Mutations in a minibinder against a cyanobacterial DUF6884 protein

The target was a DUF6884 domain-containing protein from Cyanophyceae, possibly a single domain of it.

Target sequence: MEKALSCIALVSCVKQKRNQLSSAKELYTSDWFRKARSYIEQQGVDWYILSANYGLLSPTALIQPYEKTLNKMPVSDRREWASRVLRQISELGCDQTTVFQIYAGQKYREYLLPGLRAAGYSFNTPLARLGIGQQLAWFKSHSTDKLP

Starting minibinder sequence: SQLERDVEEVRERAKRGEFDEERIAEMVNRAPPEEAFEKLMGFARELALYLRDPEQRRAAFRLLRRLGKERGLSPEQIKEILMKFLETMERYQ

Co-folded model of the target and the binder:
């Protein structure tokens, strides 16, 4: 089935947002998000936003800005958020060959990755152990414009 | 070996911006069953290194998955091939 999602990039949302109804991919305005989006779109993979408010969010969904942030949630809320995201992922039509690329901070990964592993999915986390400046440099150095 | 020559052909075509799905499928379909996995791993690496066009990359990713399934590879083997493609792109792009 060529319709099954074979690779899915998950990218965390950011605090800086437009203040009006926007598509999700246009809502988040930080330099980090713009670089992540640009890199992911150049990879030719399907992708979703990890939204503190909406869970798993299609980049083309029209949404209003919001203030909720995962970084200020207690552990119990972050666990519940991860369970919501895993449920949403289960509805995507993935199969046993689907792989995930995770571009998100530790609080987004903490309870999500064990759930993905328990569900039998493979994933990578290219930004793990990098600080924000290192992550920006990582996206810059992995631009297709810099390939040999 | 024929495996090495096929991987080299895929590399050289990808360097020139050429992505020929029918040729790649032909190479994989002619491989002995015990070589299909290794051949697809080699192709994944070379396509990830040298294809630059996002549509070609998406097509390559879908092709690798399809050929793996058609050759009867296990889900674990197919995931290894796809992860090779992604990890190579992440390291060298």
């Amino acid at each position: 089935m060529e319709k099954a999602l074979s690779c899915i990039a998950l990218v965390s949302c950011v605090k800086q947002k437009r203040n009006q109804l926007s598509s999700a991919k246009e809502l988040y305005t930080s330099d980090w998000f713009r670089k992540a989006r640009s890199y992911i779109e150049q990879q030719g993979v399907d992708w979703y936003i990890l939204s503190a408010n909406y869970g798993l969010l299609s980049p083309t969904a029209l949404i209003q800005p919001y203030e909720k942030t995962l970084n200020k949630m207690p552990v119990s809320d972050r666990r519940e958020w991860a369970s919501r995201v895993l449920r949403q992922i289960s509805e995507l039509g993935c199969d046993q060959t689907t792989v995930f690329q995770i571009y998100a901070g530790q609080k987004y990964r903490e309870y999500l990755l064990p759930g993905l592993r328990a569900a039998g999915y493979s994933f990578n986390t290219p930004l793990a152990r990098l600080g924000i400046g290192q992550q920006l440099a990582w996206f810059k150095s992995h631009s297709t414009d810099k390939l040999p | 070996s024929q495996l090495e020559r096929d991987v080299e052909e895929v590399r050289e075509r990808a360097k020139r911006g050429e992505f020929d799905e029918e040729r790649i499928a032909e190479m994989v379909n002619r491989a002995p069953p015990e070589e299909a996995f290794e051949k697809l791993m080699g192709f994944a690496r070379e396509l990830a290194l040298y294809l630059r066009d996002p549509e070609q990359r998406r097509a390559a990713f879908r092709l690798l998955r399809r050929l793996g399934k058609e050759r009867g590879l296990s889900p674990e083997q197919i995931k290894e091939i796809l992860m090779k493609f992604l990890e190579t792109m992440e390291r060298y792009q």

All structures and changes in binding described here were computed, and none was confirmed by measurement.

With lysine in place of Arg65, in the binder's fourth helix, the predicted hold on the target tightened. Arginine had rested against the target's Ser6, formed a salt bridge with Asp95 and hydrogen-bonded to Thr97, and lysine did the same. Elsewhere, the binder's Arg57 gained contact with the target's Gln43. The smaller charged group may have fitted these loops more easily, but the contacts gave no clear reason for the gain. This design became the reference.

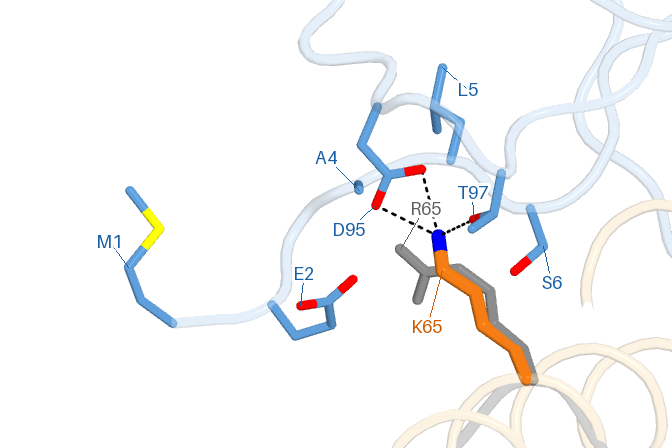
Lysine (orange) in place of Arg65 (gray), with target residues in blue, including Ser6, Asp95 and Thr97. Each close-up shows one of several predicted models, with close polar atoms joined by dashes; the text follows the consensus of the predictions, so the two can differ.

With glutamine in place of Phe61, a turn earlier in that helix, association with the target was predicted to improve. The phenyl ring had lain against the target's Cys7 and Val45. Glutamine kept the Cys7 contact and hydrogen-bonded to the backbone of the target's Gln43 and Gly44, while the binder's Leu82 also reached Cys7. An amide can pair with exposed backbone where a phenyl ring cannot, which probably helped. Gln61 joined Lys65 in the reference.

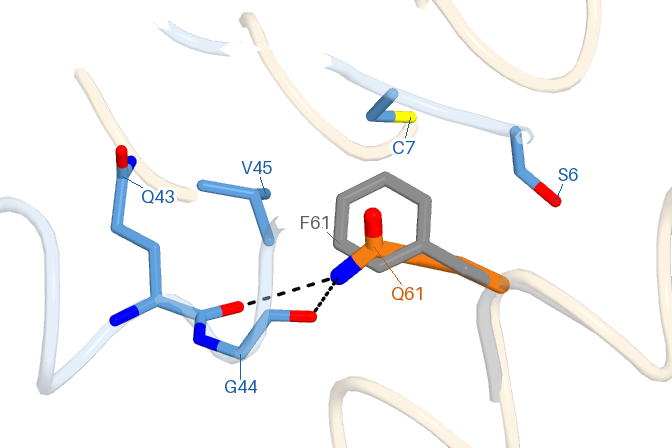
Glutamine in place of Phe61, near the target's Cys7, Gln43, Gly44 and Val45.

For the design with arginine in place of Gln61, predicted affinity fell relative to the reference. Arginine reproduced the contacts with the target's Cys7, Gln43 and Gly44, and the binder's Arg58 even added a hydrogen bond to the Gly44 backbone, so the contacts did not explain the loss. Extra bulk and positive charge close to the binder's Arg57, Arg58 and Lys65 may have been costly. Glutamine stayed.

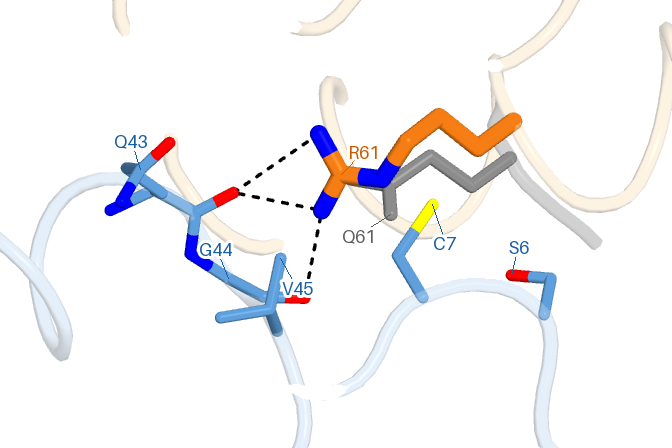
Arginine in place of Gln61, near the target's Cys7, Gln43 and Gly44.

In terms of predicted binding, asparagine in place of Arg58 was a large step backward. From the fourth helix, arginine had touched the target's Gly44, hydrogen-bonded to the Val45 backbone and formed a salt bridge with Asp46. The short, neutral asparagine reached only Gly44, bonding to its backbone, and the binder's Gln61 lost its own bond there. Length and charge both seemed to matter for engaging Asp46, and Arg58 was retained.

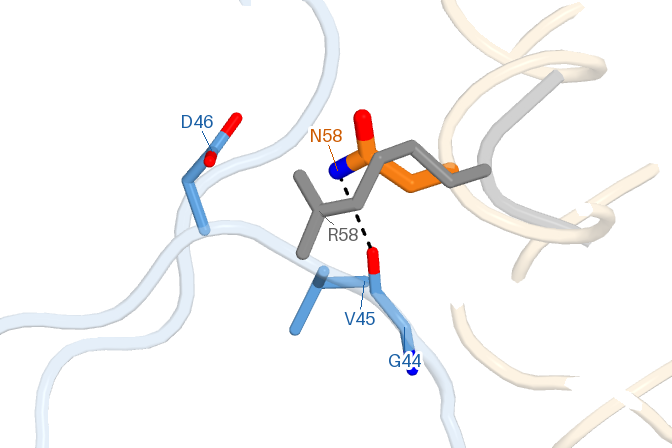
Asparagine in place of Arg58, beside the target's Gly44, Val45 and Asp46.

With glutamate in place of Lys79, in the binder's fifth helix, the modelled hold on the target loosened greatly. Lysine had stretched along the target's Gln96, Thr97 and Val99 and hydrogen-bonded to the Gly120 backbone. The mutant could not be placed reliably on the target, so its contacts were unknown. A carboxylate cannot donate a hydrogen bond to a backbone carbonyl and may be repelled by one, a plausible cause of the loss. The mutation was dropped.

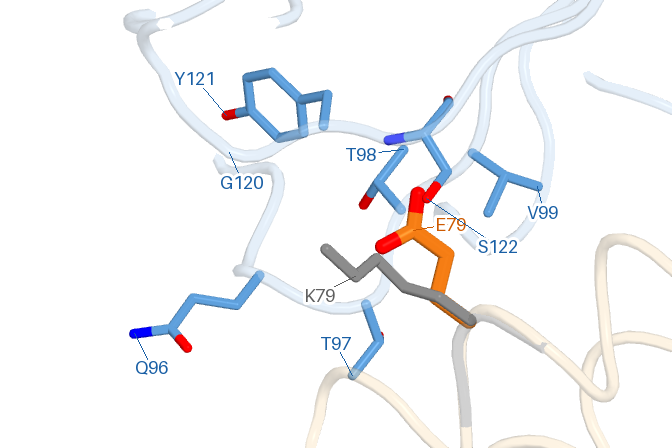
Glutamate in place of Lys79, laid onto the earlier design's pose near the target's Gln96, Thr97, Val99 and Gly120.

With alanine in place of Glu90, at the end of the fifth helix, the computed association seemed to hold steady. Glutamate had hydrogen-bonded to the target's Gln101 and Asn124 and touched Pro126. Alanine gave these up, met Trp138 instead, and kept the bond from its own backbone to the target's His142. This suggested that the glutamate's bonds did little more than repay the cost of drawing a charge out of water. The reference was unchanged.

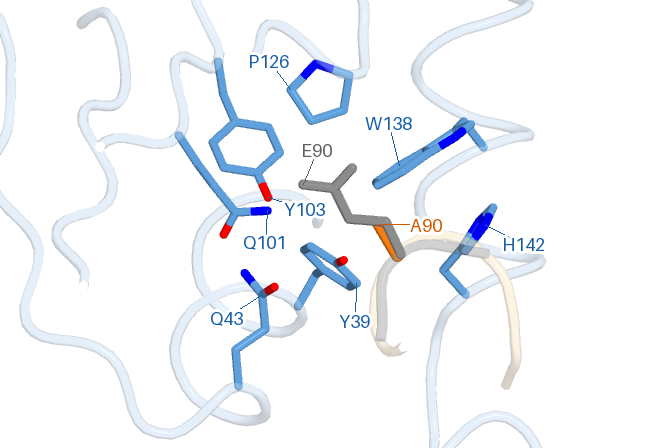
Alanine in place of Glu90, near the target's Gln101, Pro126, Trp138 and His142.

For the design with asparagine in place of Lys69, in the fourth helix, predicted affinity dropped. Lysine had formed a salt bridge with the target's Asp95, whereas asparagine made no lasting contact. A new contact between the binder's Arg52 and the target's Leu147 did not make up the difference. Asp95 appeared to benefit from this positive partner even with the binder's Lys65 present, and Lys69 was kept.

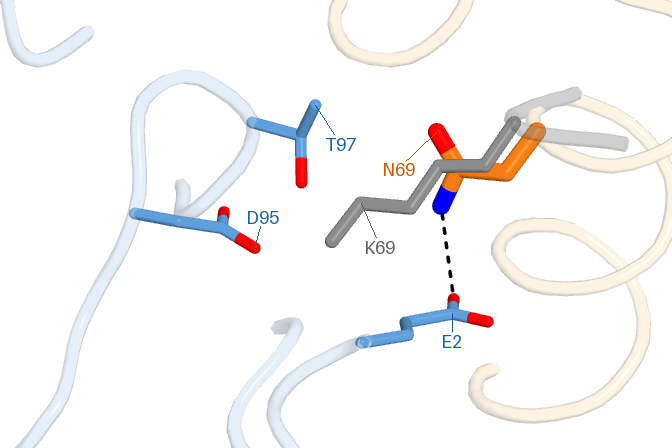
Asparagine in place of Lys69, near the target's Asp95 and Thr97.

For modelled binding, lysine in place of Ile78 was a major setback. Isoleucine, early in the fifth helix, had sat against the target's Thr97. With lysine, no dependable arrangement of the complex emerged. A charge in this snug, nonpolar role may have disturbed either the interface or the fit between the binder's own helices. Ile78 remained.

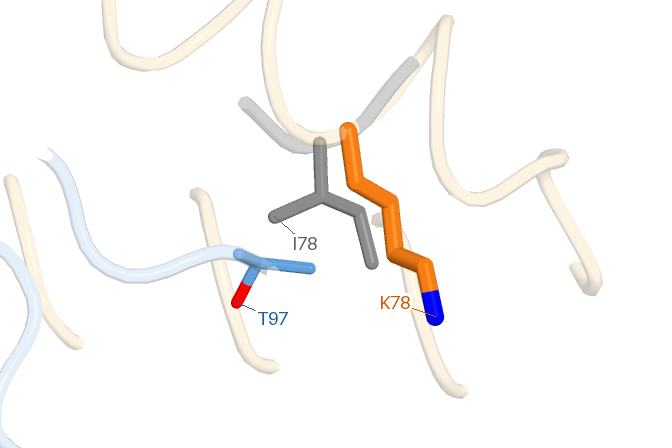
Lysine in place of Ile78, beside the target's Thr97.

With asparagine in place of Glu90, the predicted hold on the target tightened greatly. Asparagine gave up glutamate's contacts with the target's Asn124 and Pro126 but kept the hydrogen bonds to Gln101 and, through its backbone, His142. It added bonds to Tyr39 and Gln43 and settled against Trp138. Alanine had also removed the charge and touched Trp138 without a predicted gain, so the likely advantage was a short amide able both to donate and to accept hydrogen bonds. The binder's Gln61 lost its bond to the target's Gly44, evidently an affordable loss. Asn90 entered the reference alongside Gln61 and Lys65.

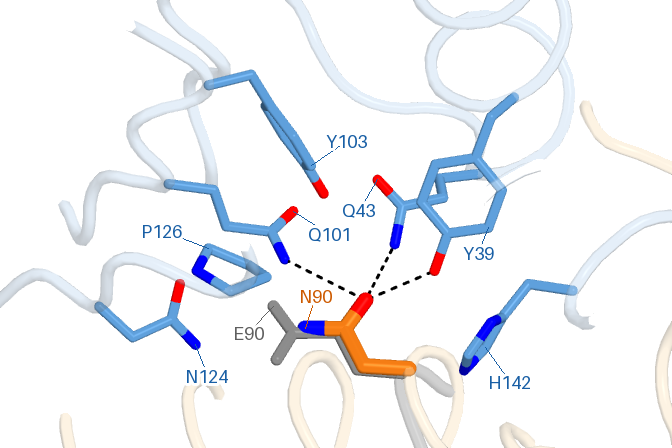
Asparagine in place of Glu90, among the target's Tyr39, Gln43, Gln101 and His142.

With histidine in place of Tyr92, in the binder's C-terminal tail, the predicted association was about as good as before. Either ring leaned on the target's Ser141, and the backbone of the binder's Arg91 gained a hydrogen bond to the target's His142. This edge of the interface seemed indifferent to which ring it received. Tyrosine was kept.

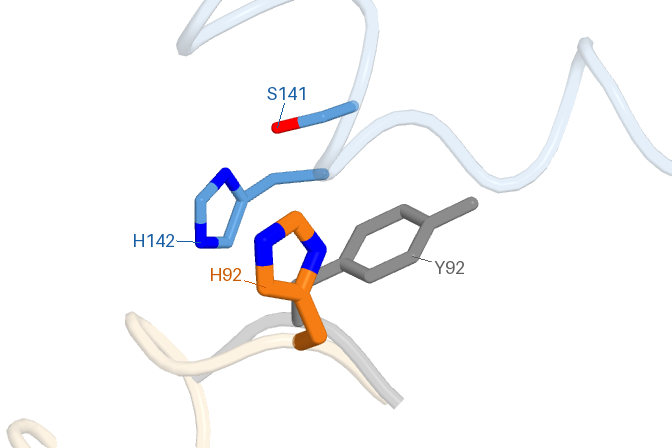
Histidine in place of Tyr92, near the target's Ser141 and His142.

For the design with arginine in place of Lys79, computed affinity stayed level. Arginine preserved the contacts with the target's Thr97 and Val99, and traded the hydrogen bond to the Gly120 backbone for bonds to the Gln96 backbone and Ser122. Taken with the glutamate result, this suggested a need for a long, positive hydrogen-bond donor, with some freedom in its exact partner. Lysine stayed in the reference.

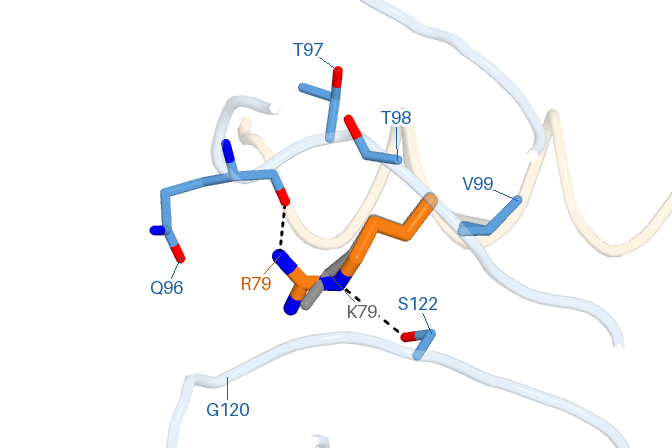
Arginine in place of Lys79, near the target's Gln96, Thr97, Val99, Gly120 and Ser122.

In terms of predicted binding, asparagine in place of Lys65 was a step backward. In the reference, lysine touched the target's Ser6, hydrogen-bonded to Thr97 and the Leu5 backbone, and paired with Asp95. Asparagine bonded to Ser6 and Thr97 but lost Leu5 and the salt bridge. New contacts from the binder's Lys69, Lys79 and Gln93, to the target's Thr97, Ser122 and His142 respectively, did not compensate. As at position 69, removing a charged partner of Asp95 was the likely cost, and Lys65 was retained.

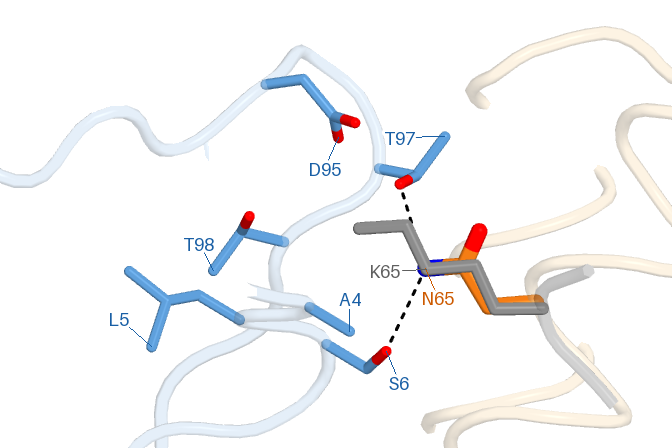
Asparagine in place of Lys65, near the target's Leu5, Ser6, Asp95 and Thr97.

With alanine in place of Arg91, in the tail, the modelled hold on the target was essentially unchanged. Both residues only grazed the target's His142, so the long, charged side chain apparently contributed little. The mutation was not carried forward.

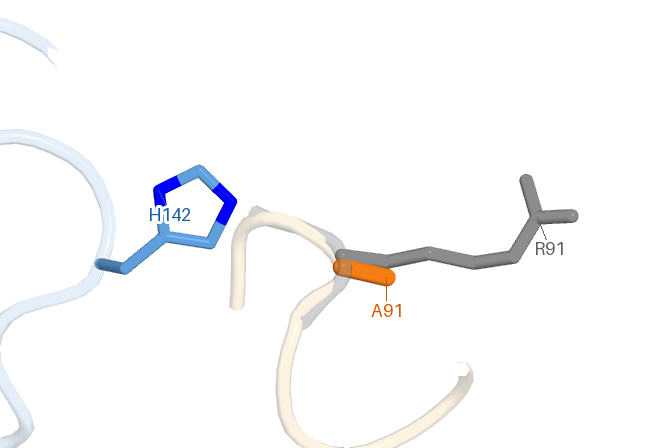
Alanine in place of Arg91, near the target's His142.

With leucine in place of Glu87, in the fifth helix, the computed association seemed to deteriorate. Glutamate had merely brushed the target's Asn124, and leucine made fuller contact with it, so the contacts alone did not account for the result. A hydrophobic group may have been a poor match for a polar amide at a site probably open to water. Glu87 stayed.

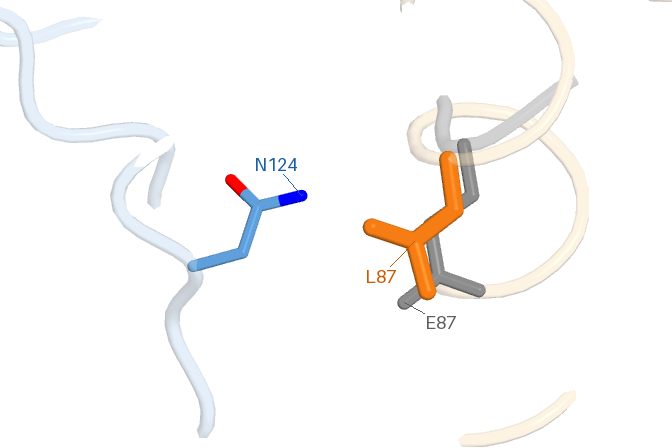
Leucine in place of Glu87, beside the target's Asn124.

For the design with methionine in place of Arg52, in the loop before the fourth helix, predicted affinity declined. Arginine had lain against the target's Leu147, with its backbone hydrogen-bonded to the target's Gln42. Methionine touched Lys146 and Leu147, but the Gln42 bond was gone. Since that bond came from the main chain, the mutation may have shifted the loop. Arg52 was kept.

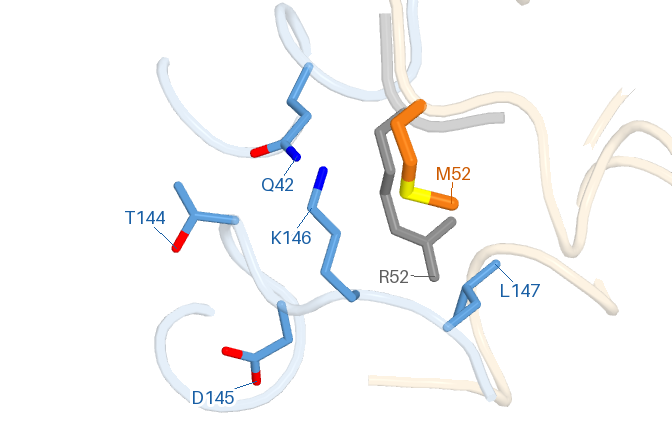
Methionine in place of Arg52, near the target's Gln42, Lys146 and Leu147.

For predicted binding, asparagine in place of Tyr92 was neither a gain nor a loss. The ring had rested on the target's Ser141, which the smaller asparagine hardly reached. Together with the histidine design, this suggested that the contact was worth little. The reference kept its tyrosine.

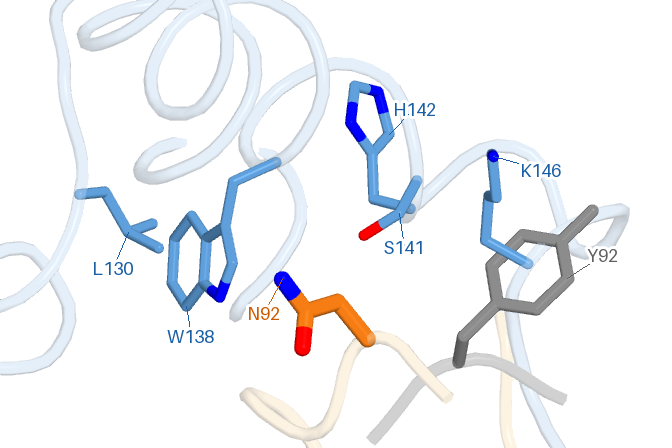
Asparagine in place of Tyr92, near the target's Ser141 and His142.

With arginine in place of Gln93, the binder's last residue, the predicted hold on the target stayed about the same. Glutamine had made only a glancing contact with the target's Leu147, and arginine found no stable partner, as might be expected at a mobile chain end. The mutation was not adopted.

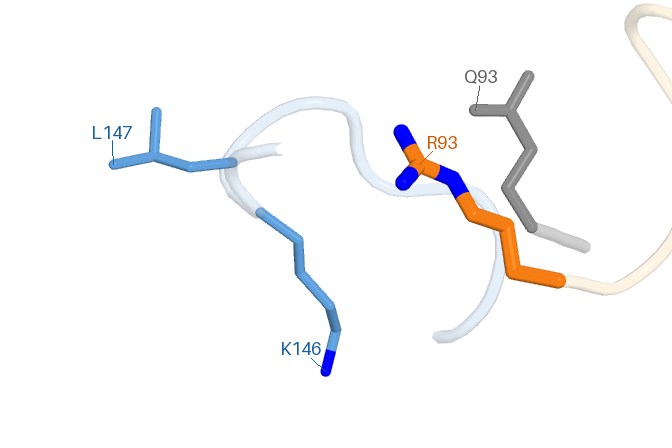
Arginine in place of Gln93, near the target's Lys146 and Leu147.

The best design overall carried glutamine in place of Phe61, lysine in place of Arg65 and asparagine in place of Glu90. It was predicted to bind far better than the starting design, and its interface was modelled with confidence.

Final minibinder sequence: SQLERDVEEVRERAKRGEFDEERIAEMVNRAPPEEAFEKLMGFARELALYLRDPEQRRAAQRLLKRLGKERGLSPEQIKEILMKFLETMNRYQ

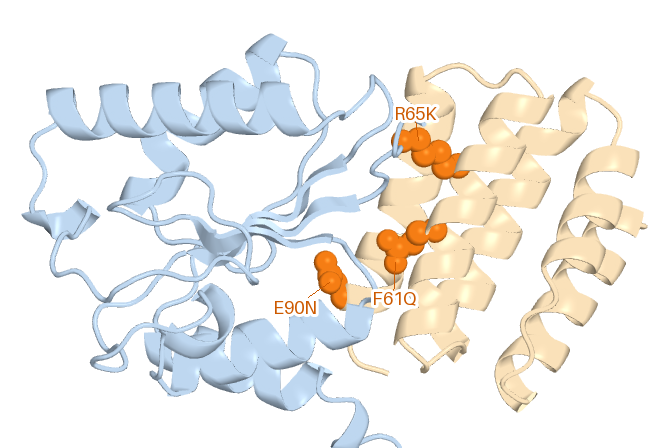
The final complex, with the target in pale blue, the binder in pale orange and the mutated side chains at positions 61, 65 and 90 as orange spheres.

Taken together, the predictions favored a binder that engaged this target through its fourth and fifth helices, with positive charges at specific sites: arginine at 58 for the target's Asp46, lysines at 65 and 69 for Asp95, and lysine or arginine at 79 beside Thr97 and Val99. They favored neutral amides at two others, glutamine at 61 against the backbone around the target's Gln43 and asparagine at 90 among Tyr39, Gln43 and Gln101. Isoleucine suited position 78, against the target's Thr97. The binder's Leu82, Met83 and Leu86 covered the target's surface around Cys7 and Val99, although their importance was not tested.

The predictions disfavored a negative charge at binder position 79, lysine at 78, arginine or phenylalanine at 61, and shortening the basic residues at 58, 65 or 69 to asparagine. Hydrophobic replacements for the binder's Arg52 and Glu87 were also expected to weaken binding, while the mutations tried in the tail, at 91 to 93, made little predicted difference.